Fitting an antibody to the helices of a deaminase domain

The site on this CMP/dCMP-type deaminase domain-containing protein poses a mixed chemical problem. Small nonpolar side chains lie among glutamates, lysines and glutamines, so an antibody must cover the former without stranding the latter. All structures and binding outcomes here came from computation, not measurement.

Target: MNDQGKQFLKLAIEQAKKSVEQGGFPAGAVIVKDGKIVSKAVSIGFIHNDPSGHAETAAIREACKSLKTVNLEDAVMYESIECCVMCFSVAYWAGVSKIVYACKKTPEMVAKHYYEGTTNNLTLNNENNRQIELVFASEFEQESLKVIQDWESQGGFNKK

Starting antibody Fv: VH: EVQLVQSGAEVKKPGSSVKVSCKASGGSFSGSIDNWVRQAPGQGLEWMGGIIPEFGSANYAQKFQGRVTITADESTSTAYMELSSLRSEDTAVYFCAREEFKDGKIKDIWGQGTMVTVSS VL: QSVLTQPPSASGTPGLRVTISCSGSSSNIGVYDVNWYQHLPGTAPKLLIHSNNKRPSGVPDRFSGSKSGTSASLAISGLQSEDEADYYCAAYDSSLDETVFGGGTKLTVL

The predicted pose of the binder on its target:
């Protein structure tokens, strides 16, 4: 991953921190097309009473709205944490070509209900008629996990 | 308090299979992972695999891939580990252990262990 | 076979301090929390330390854990004869998608 891609992934992690500051789940996403940021988002579902308002879906919606298209062909999505099935499928329908993520979905996260279930995105991707390139940026995993850990220390879903 | 009670000791012939049960009394299937760990005589602890019992999703150590099957039955609060194509080196004490993730804390509960002896 | 390396043995003097090391990598200890287990032969293992440095209820405060980079350490102060046991570190490894144990350290109290 080149220096520009590292900067975009750090921005996605910054969005996750901002999400926590606003009372949301620690997830952030950045949509890049032609080397330019088209959108970035935090988790907004609680703000808009929208169960689909995950950071990834919100970022894709904003990118599509801003560009006046439903097709983000050749766009790269940078995300602080591996997306759930919903957000992966939204990226598919939007024509996103590549997803770069800083933090893997783990059995512990599934057990804690941070994800809807155990579906592996690689398996789901291979079954689709178009594949999205999936890149795990392991060098950023500790930084992204710390955002989640800080959110958990503040009470996580039980924060008042 | 949650307790894990395992099935009794077994003596098996090489090439056969063994299925060890682990029944939870109390506690929650939600928010937990059940791990299977063994210790052969004179050896250290060895992780075999685990399952998220609420979802039935299991993962296995590469060493046991293809020979081990881990399942869970939520209705009976029981997890199972089946090891096939047994060899003498599979002689060990087999433990189930539950990690419960609740209120920012980790609770760790171990079964009493099940001795499996593989001999001809 | 273990990706987490521990010394196979350690010894300590009653009343003094002993440490047990655990060496891993950026795919395990460098990212994920370390647990420590005490194992007395003939019994089930017991969790001594979780989340790198936290003690479950009932574990004396003379047991402590720490982590730096890709290495972890268990320390036992005020060493007592009942601390003679096998000690294991454990962590999740993202490259293997497995929980891994260290090889274990047999602690002798002299």
């Amino acid at each position: 991953m080149n220096d520009q891609g590292k900067q975009f992934l750090k921005l996605a992690i910054e969005q996750a921190k901002k999400s926590v500051e606003q009372g949301g789940f620690p997830a952030g996403a950045v949509i890049v097309k032609d080397g330019k940021i088209v959108s970035k988002a935090v988790s907004i579902g609680f703000i808009h009473n929208d169960p689909s308002g995950h950071a990834e879906t919100a970022a894709i919606r904003e990118a599509c709205k801003s560009l006046k298209t439903v097709n983000l062909e050749d766009a790269v999505m940078y995300e602080s944490i591996e997306c759930c099935v919903m957000c992966f499928s939204v990226a598919y329908w939007a024509g996103v070509s590549k997803i770069v993520y800083a933090c893997k979905k783990t059995p512990e996260m599934v057990a804690k209900h941070y994800y809807e279930g155990t579906t592996n995105n690689l398996t789901l991707n291979n079954e689709n008629n178009r594949q999205i390139e999936l890149v795990f940026a392991s060098e950023f995993e500790q930084e992204s996990l710390k955002v989640i850990q800080d959110w958990e220390s503040q009470g996580g879903f039980n924060k008042k | 308090e949650v307790q894990l009670v395992q099935s009794g000791a077994e003596v098996k012939k090489p090439g056969s299979s063994v299925k060890v049960s682990c029944k939870a009394s109390g506690g929650s299937f939600s928010g937990s992972i059940d791990n299977w760990v063994r210790q052969a005589p004179g050896q250290g602890l060895e992780w075999m695999g685990g399952i998220i019992p609420e979802f039935g999703s299991a993962n296995y150590a590469q060493k046991f891939q293809g020979r081990v099957t881990i399942t869970a039955d939520e209705s009976t609060s029981t997890a199972y580990m089946e090891l096939s194509s047994l060899r003498s080196e599979d002689t060990a004490v087999y433990f189930c252990a539950r990690e419960e993730f609740k209120d920012g804390k980790i609770k760790d509960i171990w079964g009493q262990g099940t001795m499996v002896t593989v001999s001809s | 076979q273990s990706v987490l390396t521990q010394p196979p043995s350690a010894s300590g003097t009653p009343g003094l301090r002993v440490t047990i090391s655990c060496s891993g990598s950026s795919s395990n200890i460098g990212v994920y929390d370390v647990n420590w287990y005490q194992h007395l032969p003939g019994t089930a293992p017991k969790l001594l330390i979780h989340s790198n440095n936290k003690r479950p209820s009932g574990v004396p405060d003379r047991f402590s854990g720490s982590k730096s980079g890709t290495s972890a350490s268990l320390a036992i102060s005020g060493l007592q004869s009942e601390d003679e046991a096998d000690y294991y570190c454990a962590a999740y490894d993202s490259s293997l998608d497995e929980t891994v144990f260290g090889g274990g350290t047999k602690l002798t109290v002299l």

Numbering is sequential along each chain. Antibody residues carry VH or VL, and the rest are the target's.

The first step combined VH I52->L, VH F101->S and VL S94->Q. VH I52 had packed against P107, V110 and A111, VH F101 against E108, A111 and K112, and the VL S94 backbone had hydrogen-bonded to K104. The variant was predicted to perform far worse than the starting design. It had no reliable pose. Lost nonpolar packing may have been responsible, but no replacement could be singled out.

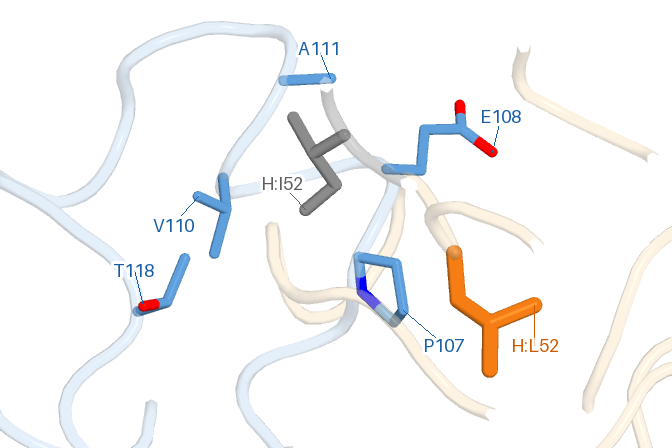
VH I52->L laid onto the earlier pose near P107, V110 and A111, with the old side chain gray, the new one orange and target residues blue. Here and below, any dashes link polar atoms that lie close in one sampled model; a bond that most other predictions lack is treated as absent in the text.

Next came VH I52->F, VH F55->V and VH S57->L, all in CDR-H2. Beside the VH I52 patch, VH F55 had covered V110, H113, G117 and T118, and VH S57 had touched T118. Together these yielded a far looser predicted binder, again without a dependable pose. Redistributing bulk along the loop may have spoiled its fit.

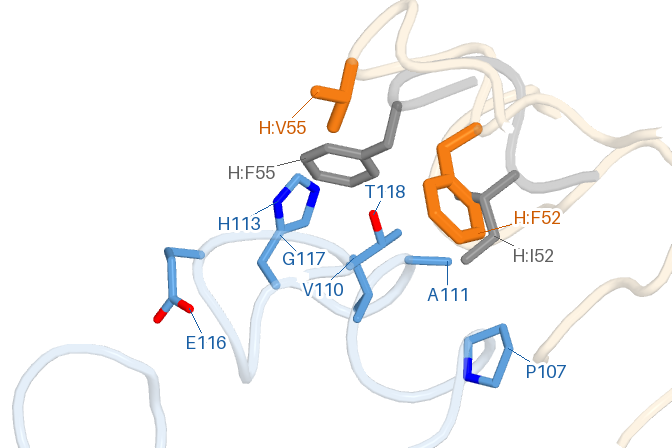
VH I52->F and VH F55->V near P107, V110, A111 and H113.

VH D103->P altered a CDR-H3 residue that only grazed N158. For predicted binding it was beneficial, and it became the running best. Proline also just brushed N158, so contacts did not explain the gain. It may have stiffened the loop or removed an unhelpful charge.

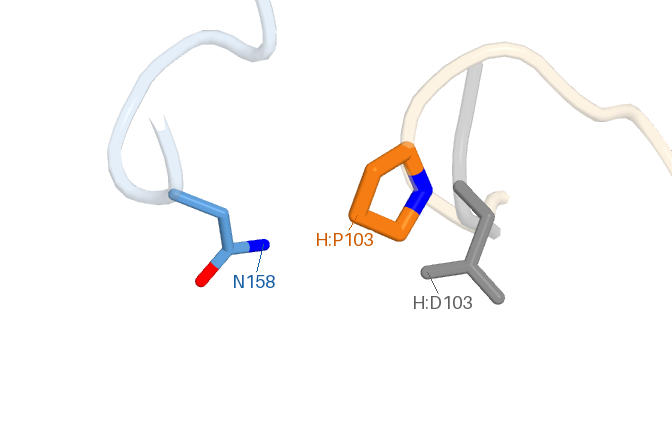
VH D103->P beside N158.

The next replacement was VL S94->N in CDR-L3, where serine now hydrogen-bonded to E141 as well as to K104 through its backbone. The modelled hold became tighter, and the replacement was kept. Asparagine preserved both bonds and added packing against F136, probably because its larger amide reached further while staying polar.

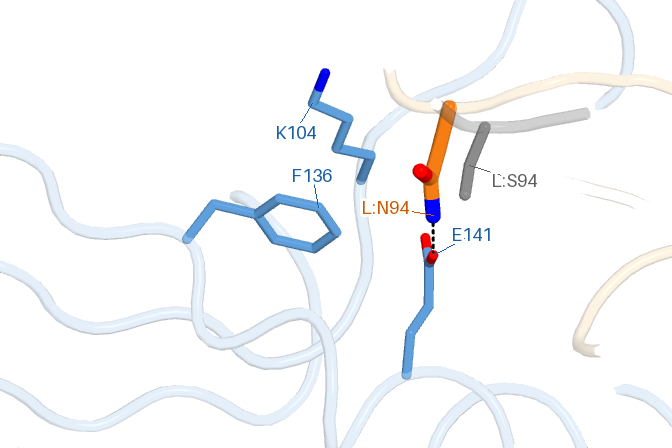
VL S94->N with K104, F136 and E141.

VH F55->Y, VH S57->E and VH D108->V followed. VH F55 had rested on V110, H113 and G117, VH S57 had packed against and hydrogen-bonded to T118, and VH D108 had no consistent contact. The variant was predicted to outperform the running best, and all three were carried forward. The tyrosine covered V110, G117 and T118, the glutamate kept only the packing on T118, and the valine stayed clear of the target. VH S30 regained its starting hydrogen bond to H113. The ring may have seated better, but the credit belonged to the group.

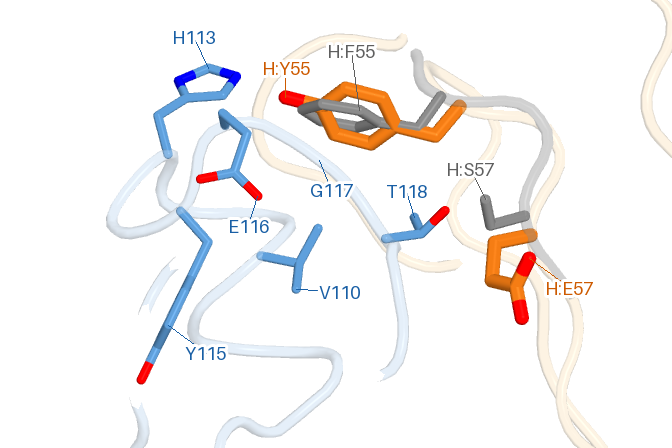
VH F55->Y and VH S57->E near V110, H113, G117 and T118.

VL T99->W changed a CDR-L3 residue with no lasting target contact. It yielded a far looser predicted binder, with no trustworthy pose. The large indole may have crowded the neighbouring loops.

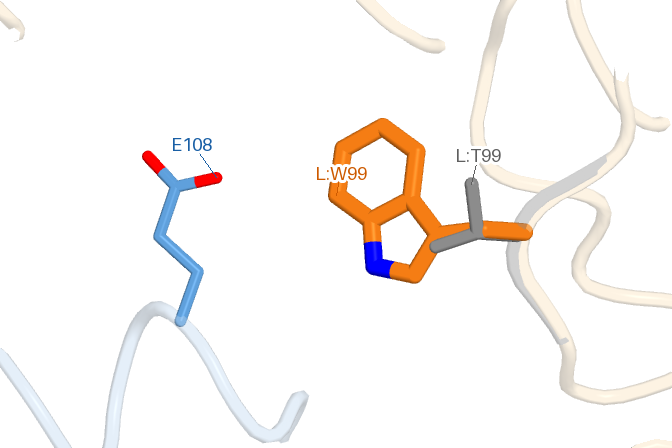
VL T99->W laid onto the earlier pose near E108.

Another step joined VH K102->E, VL D33->S and VL D97->E. VH K102 had no regular partner, VL D33 had hydrogen-bonded to Q149, and VL D97 had formed a salt bridge with K104. In the model, the set was detrimental to binding. The salt bridge survived, VH E102 found no partner and VH P103 gained packing on G155, but VL S33 hardly reached Q149. That lost bond was a plausible cause, though not an isolated one.

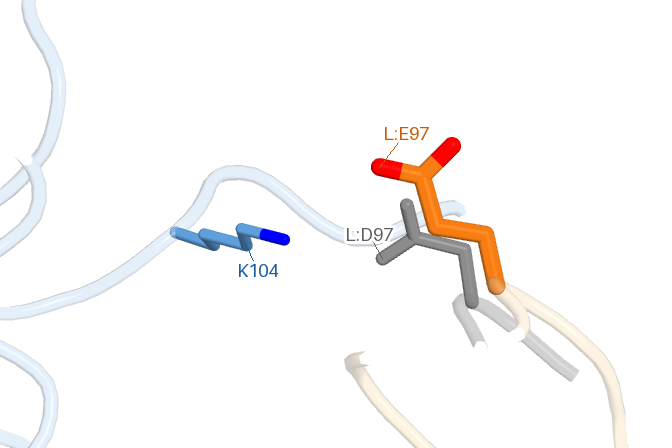
VL D97->E beside K104.

VH F101->I replaced the CDR-H3 ring lying across E108, A111 and K112. The predicted hold became far looser. Isoleucine still met E108 and K112 but lost A111. Hydrophobicity alone was apparently insufficient, and a broad flat ring probably suited this helix face better than a short branched chain.

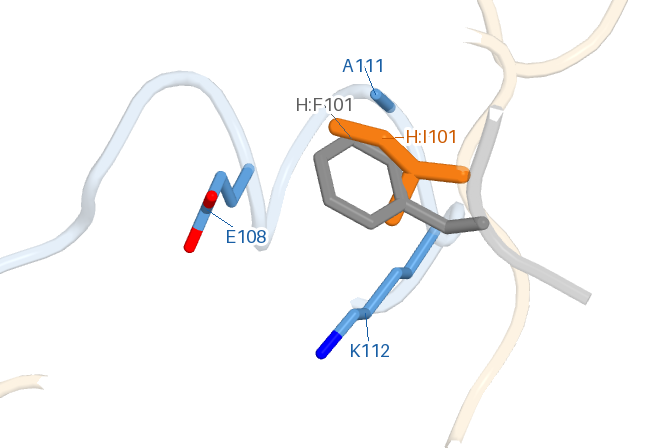
VH F101->I against E108, A111 and K112.

VH G31->R added a side chain in CDR-H1, where glycine had skimmed A111 and H113. The variant was predicted to perform on par with the running best and was not kept. Arginine hydrogen-bonded to H113 and the K112 backbone and packed against H113, while VH Y55 lost G117. That loss, and the cost of ordering a flexible side chain, may have cancelled the gains.

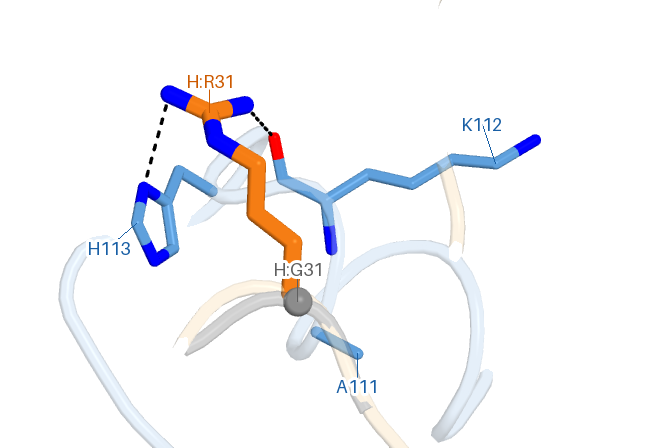
VH G31->R with A111, K112 and H113.

VH Y55->S, VH N59->G and VH P103->S came next. The tyrosine had covered V110, G117 and T118, while the asparagine had grazed P107 and the proline N158. They yielded a looser predicted binder. VH S55 and VH G59 made no stable contact, and VH S103 still brushed N158. VH E57 gained a hydrogen bond to T118, but VH I52 lost A111 and VH E54 lost its packing on H113. Removing the ring probably contributed, as may losing the proline.

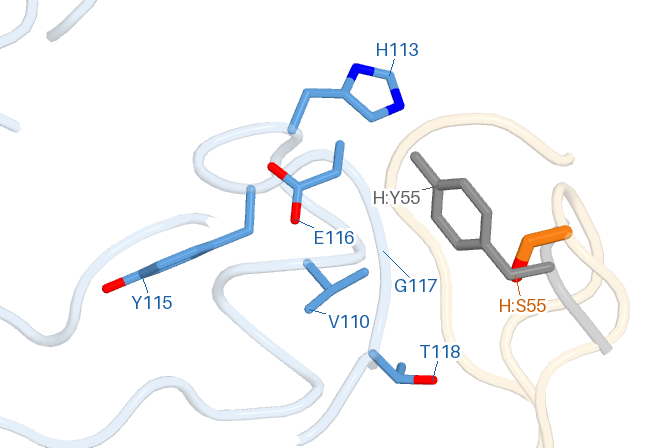
VH Y55->S near V110, G117 and T118.

VH E57->S, VH P103->D and VL N94->S restored starting residues at positions that touched T118, N158, and K104, F136 and E141, respectively. For predicted binding this was detrimental. VL S94 lost F136 and VL D33 lost its bond to Q149, despite added contacts from VH G31 and VL Y32. The result agreed with the earlier individual gains from proline and asparagine.

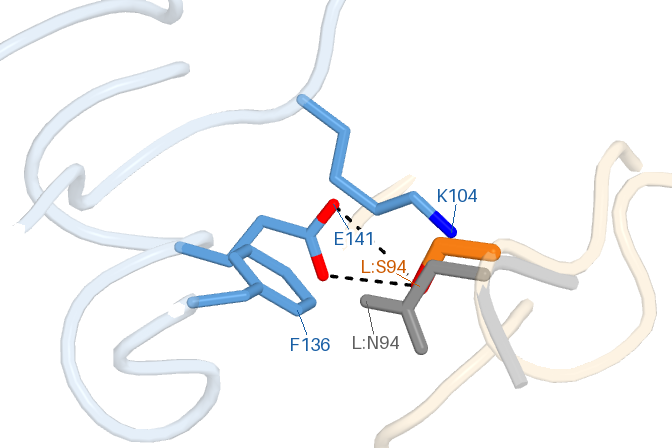
VL N94->S with K104, F136 and E141.

The following step combined VH S30->I, VL V31->I and VL Y32->F. VH S30 had hydrogen-bonded to H113, VL V31 had packed against E141 and Q142, and VL Y32 had hydrogen-bonded to E141 while resting on L145. The modelled hold became looser. VH I30 scarcely met H113, VL I31 kept only E141, VL F32 kept only L145, and VL N94 lost F136. Removing hydroxyls that had polar partners was a likely cost.

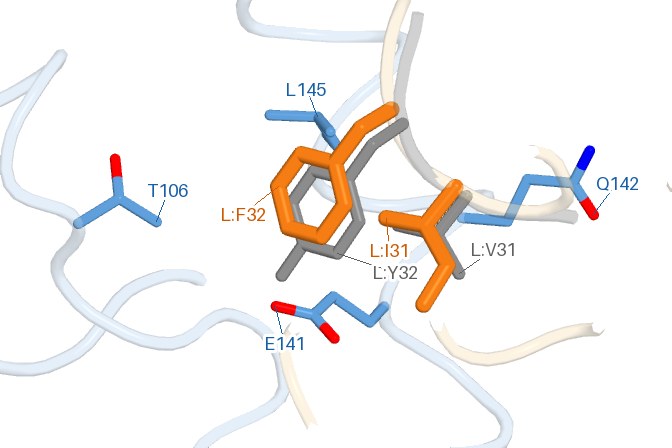
VL Y32->F and VL V31->I near E141, Q142 and L145.

VH K102->R kept the charge of a residue with no persistent target contact. The variant was predicted to perform worse than the running best. Arginine found no partner either, and VH G31 gained a backbone hydrogen bond to A111, so the contacts left the decline unexplained.

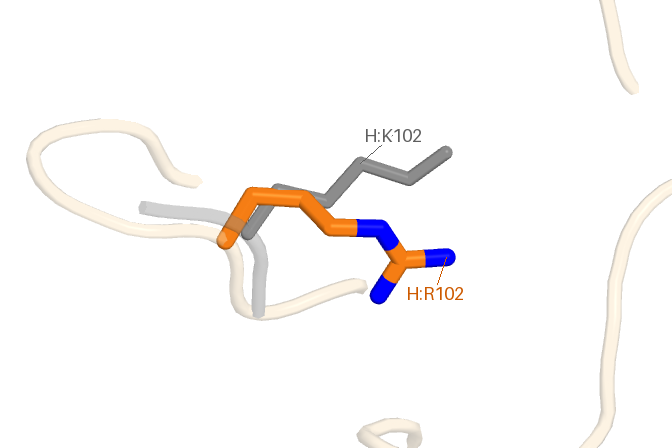
VH K102->R, with no target residue near enough to draw.

VL Y32->F was then tried alone, removing the hydroxyl from the CDR-L1 residue that met E141 and L145. It yielded a far looser predicted binder. The pose shifted, phenylalanine made no consistent contact, and VH Y55, VL Y92 and VL N94 lost G117, T106 and F136, respectively. The hydroxyl's bond to E141 probably helped orient the antibody, although why the earlier combination suffered less was unclear.

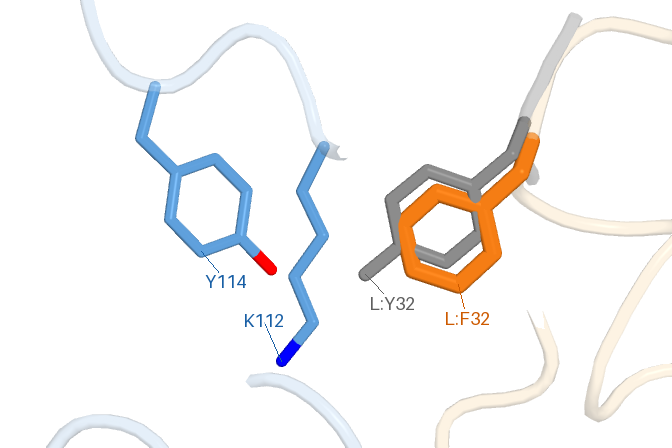
VL Y32->F near K112 and Y114, with the old binder laid onto the new pose.

VL Y32->E put an acid in place of the same tyrosine, the partner of E141 and L145. For predicted binding it was severely detrimental. The glutamate sat close to E141, VL N94 lost F136 and its bond to E141, and VL Y92 lost T106. Charge repulsion probably compounded the loss of the ring and hydrogen-bond donor.

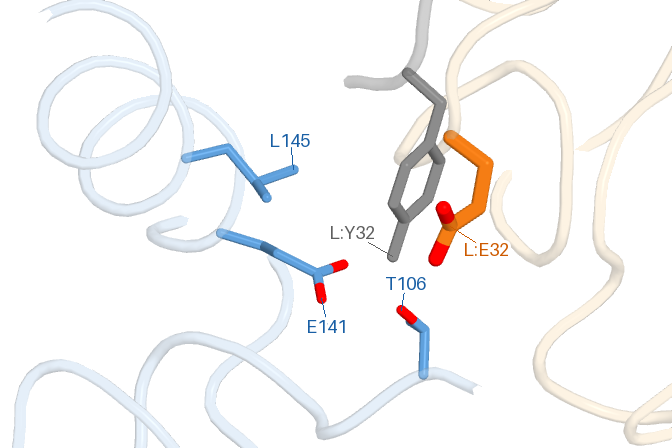
VL Y32->E near T106, E141 and L145.

The best design overall carried VH F55->Y, VH S57->E, VH D103->P, VH D108->V and VL S94->N. It was predicted to bind far better than the start, with a confidently modelled interface.

Final design: VH: EVQLVQSGAEVKKPGSSVKVSCKASGGSFSGSIDNWVRQAPGQGLEWMGGIIPEYGEANYAQKFQGRVTITADESTSTAYMELSSLRSEDTAVYFCAREEFKPGKIKVIWGQGTMVTVSS VL: QSVLTQPPSASGTPGLRVTISCSGSSSNIGVYDVNWYQHLPGTAPKLLIHSNNKRPSGVPDRFSGSKSGTSASLAISGLQSEDEADYYCAAYDNSLDETVFGGGTKLTVL

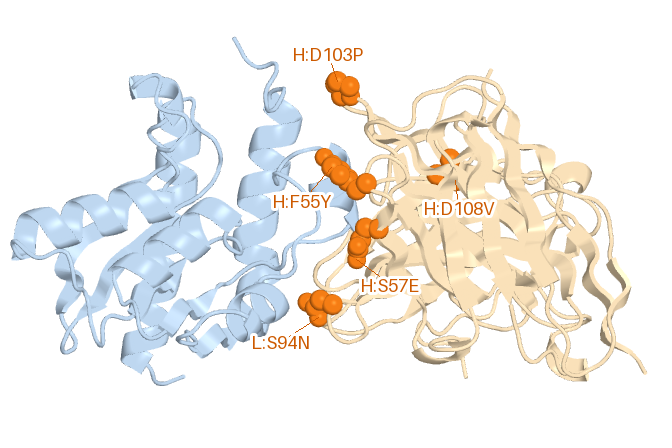
The final complex, with the target pale blue, the antibody pale orange and side chains that differ from the start as orange spheres.

On the VH side, the predictions favored nonpolar cover for P107, V110 and A111, supplied by VH I33 and VH I52, with aromatic rings at VH 101 and probably VH 55. Polar VH S30 and VH E54 partnered H113, and proline suited VH 103. On the VL side, they favored tyrosine at VL 32 for E141 and L145, and asparagine at VL 94 for K104, F136 and E141. VL D33 paired with Q149 and VL D97 with K104, though neither was tested alone. The predictions argued against shrinking the rings, removing the VL Y32 hydroxyl, placing an acid beside E141, or putting tryptophan at VL 99 or arginine at VH 102.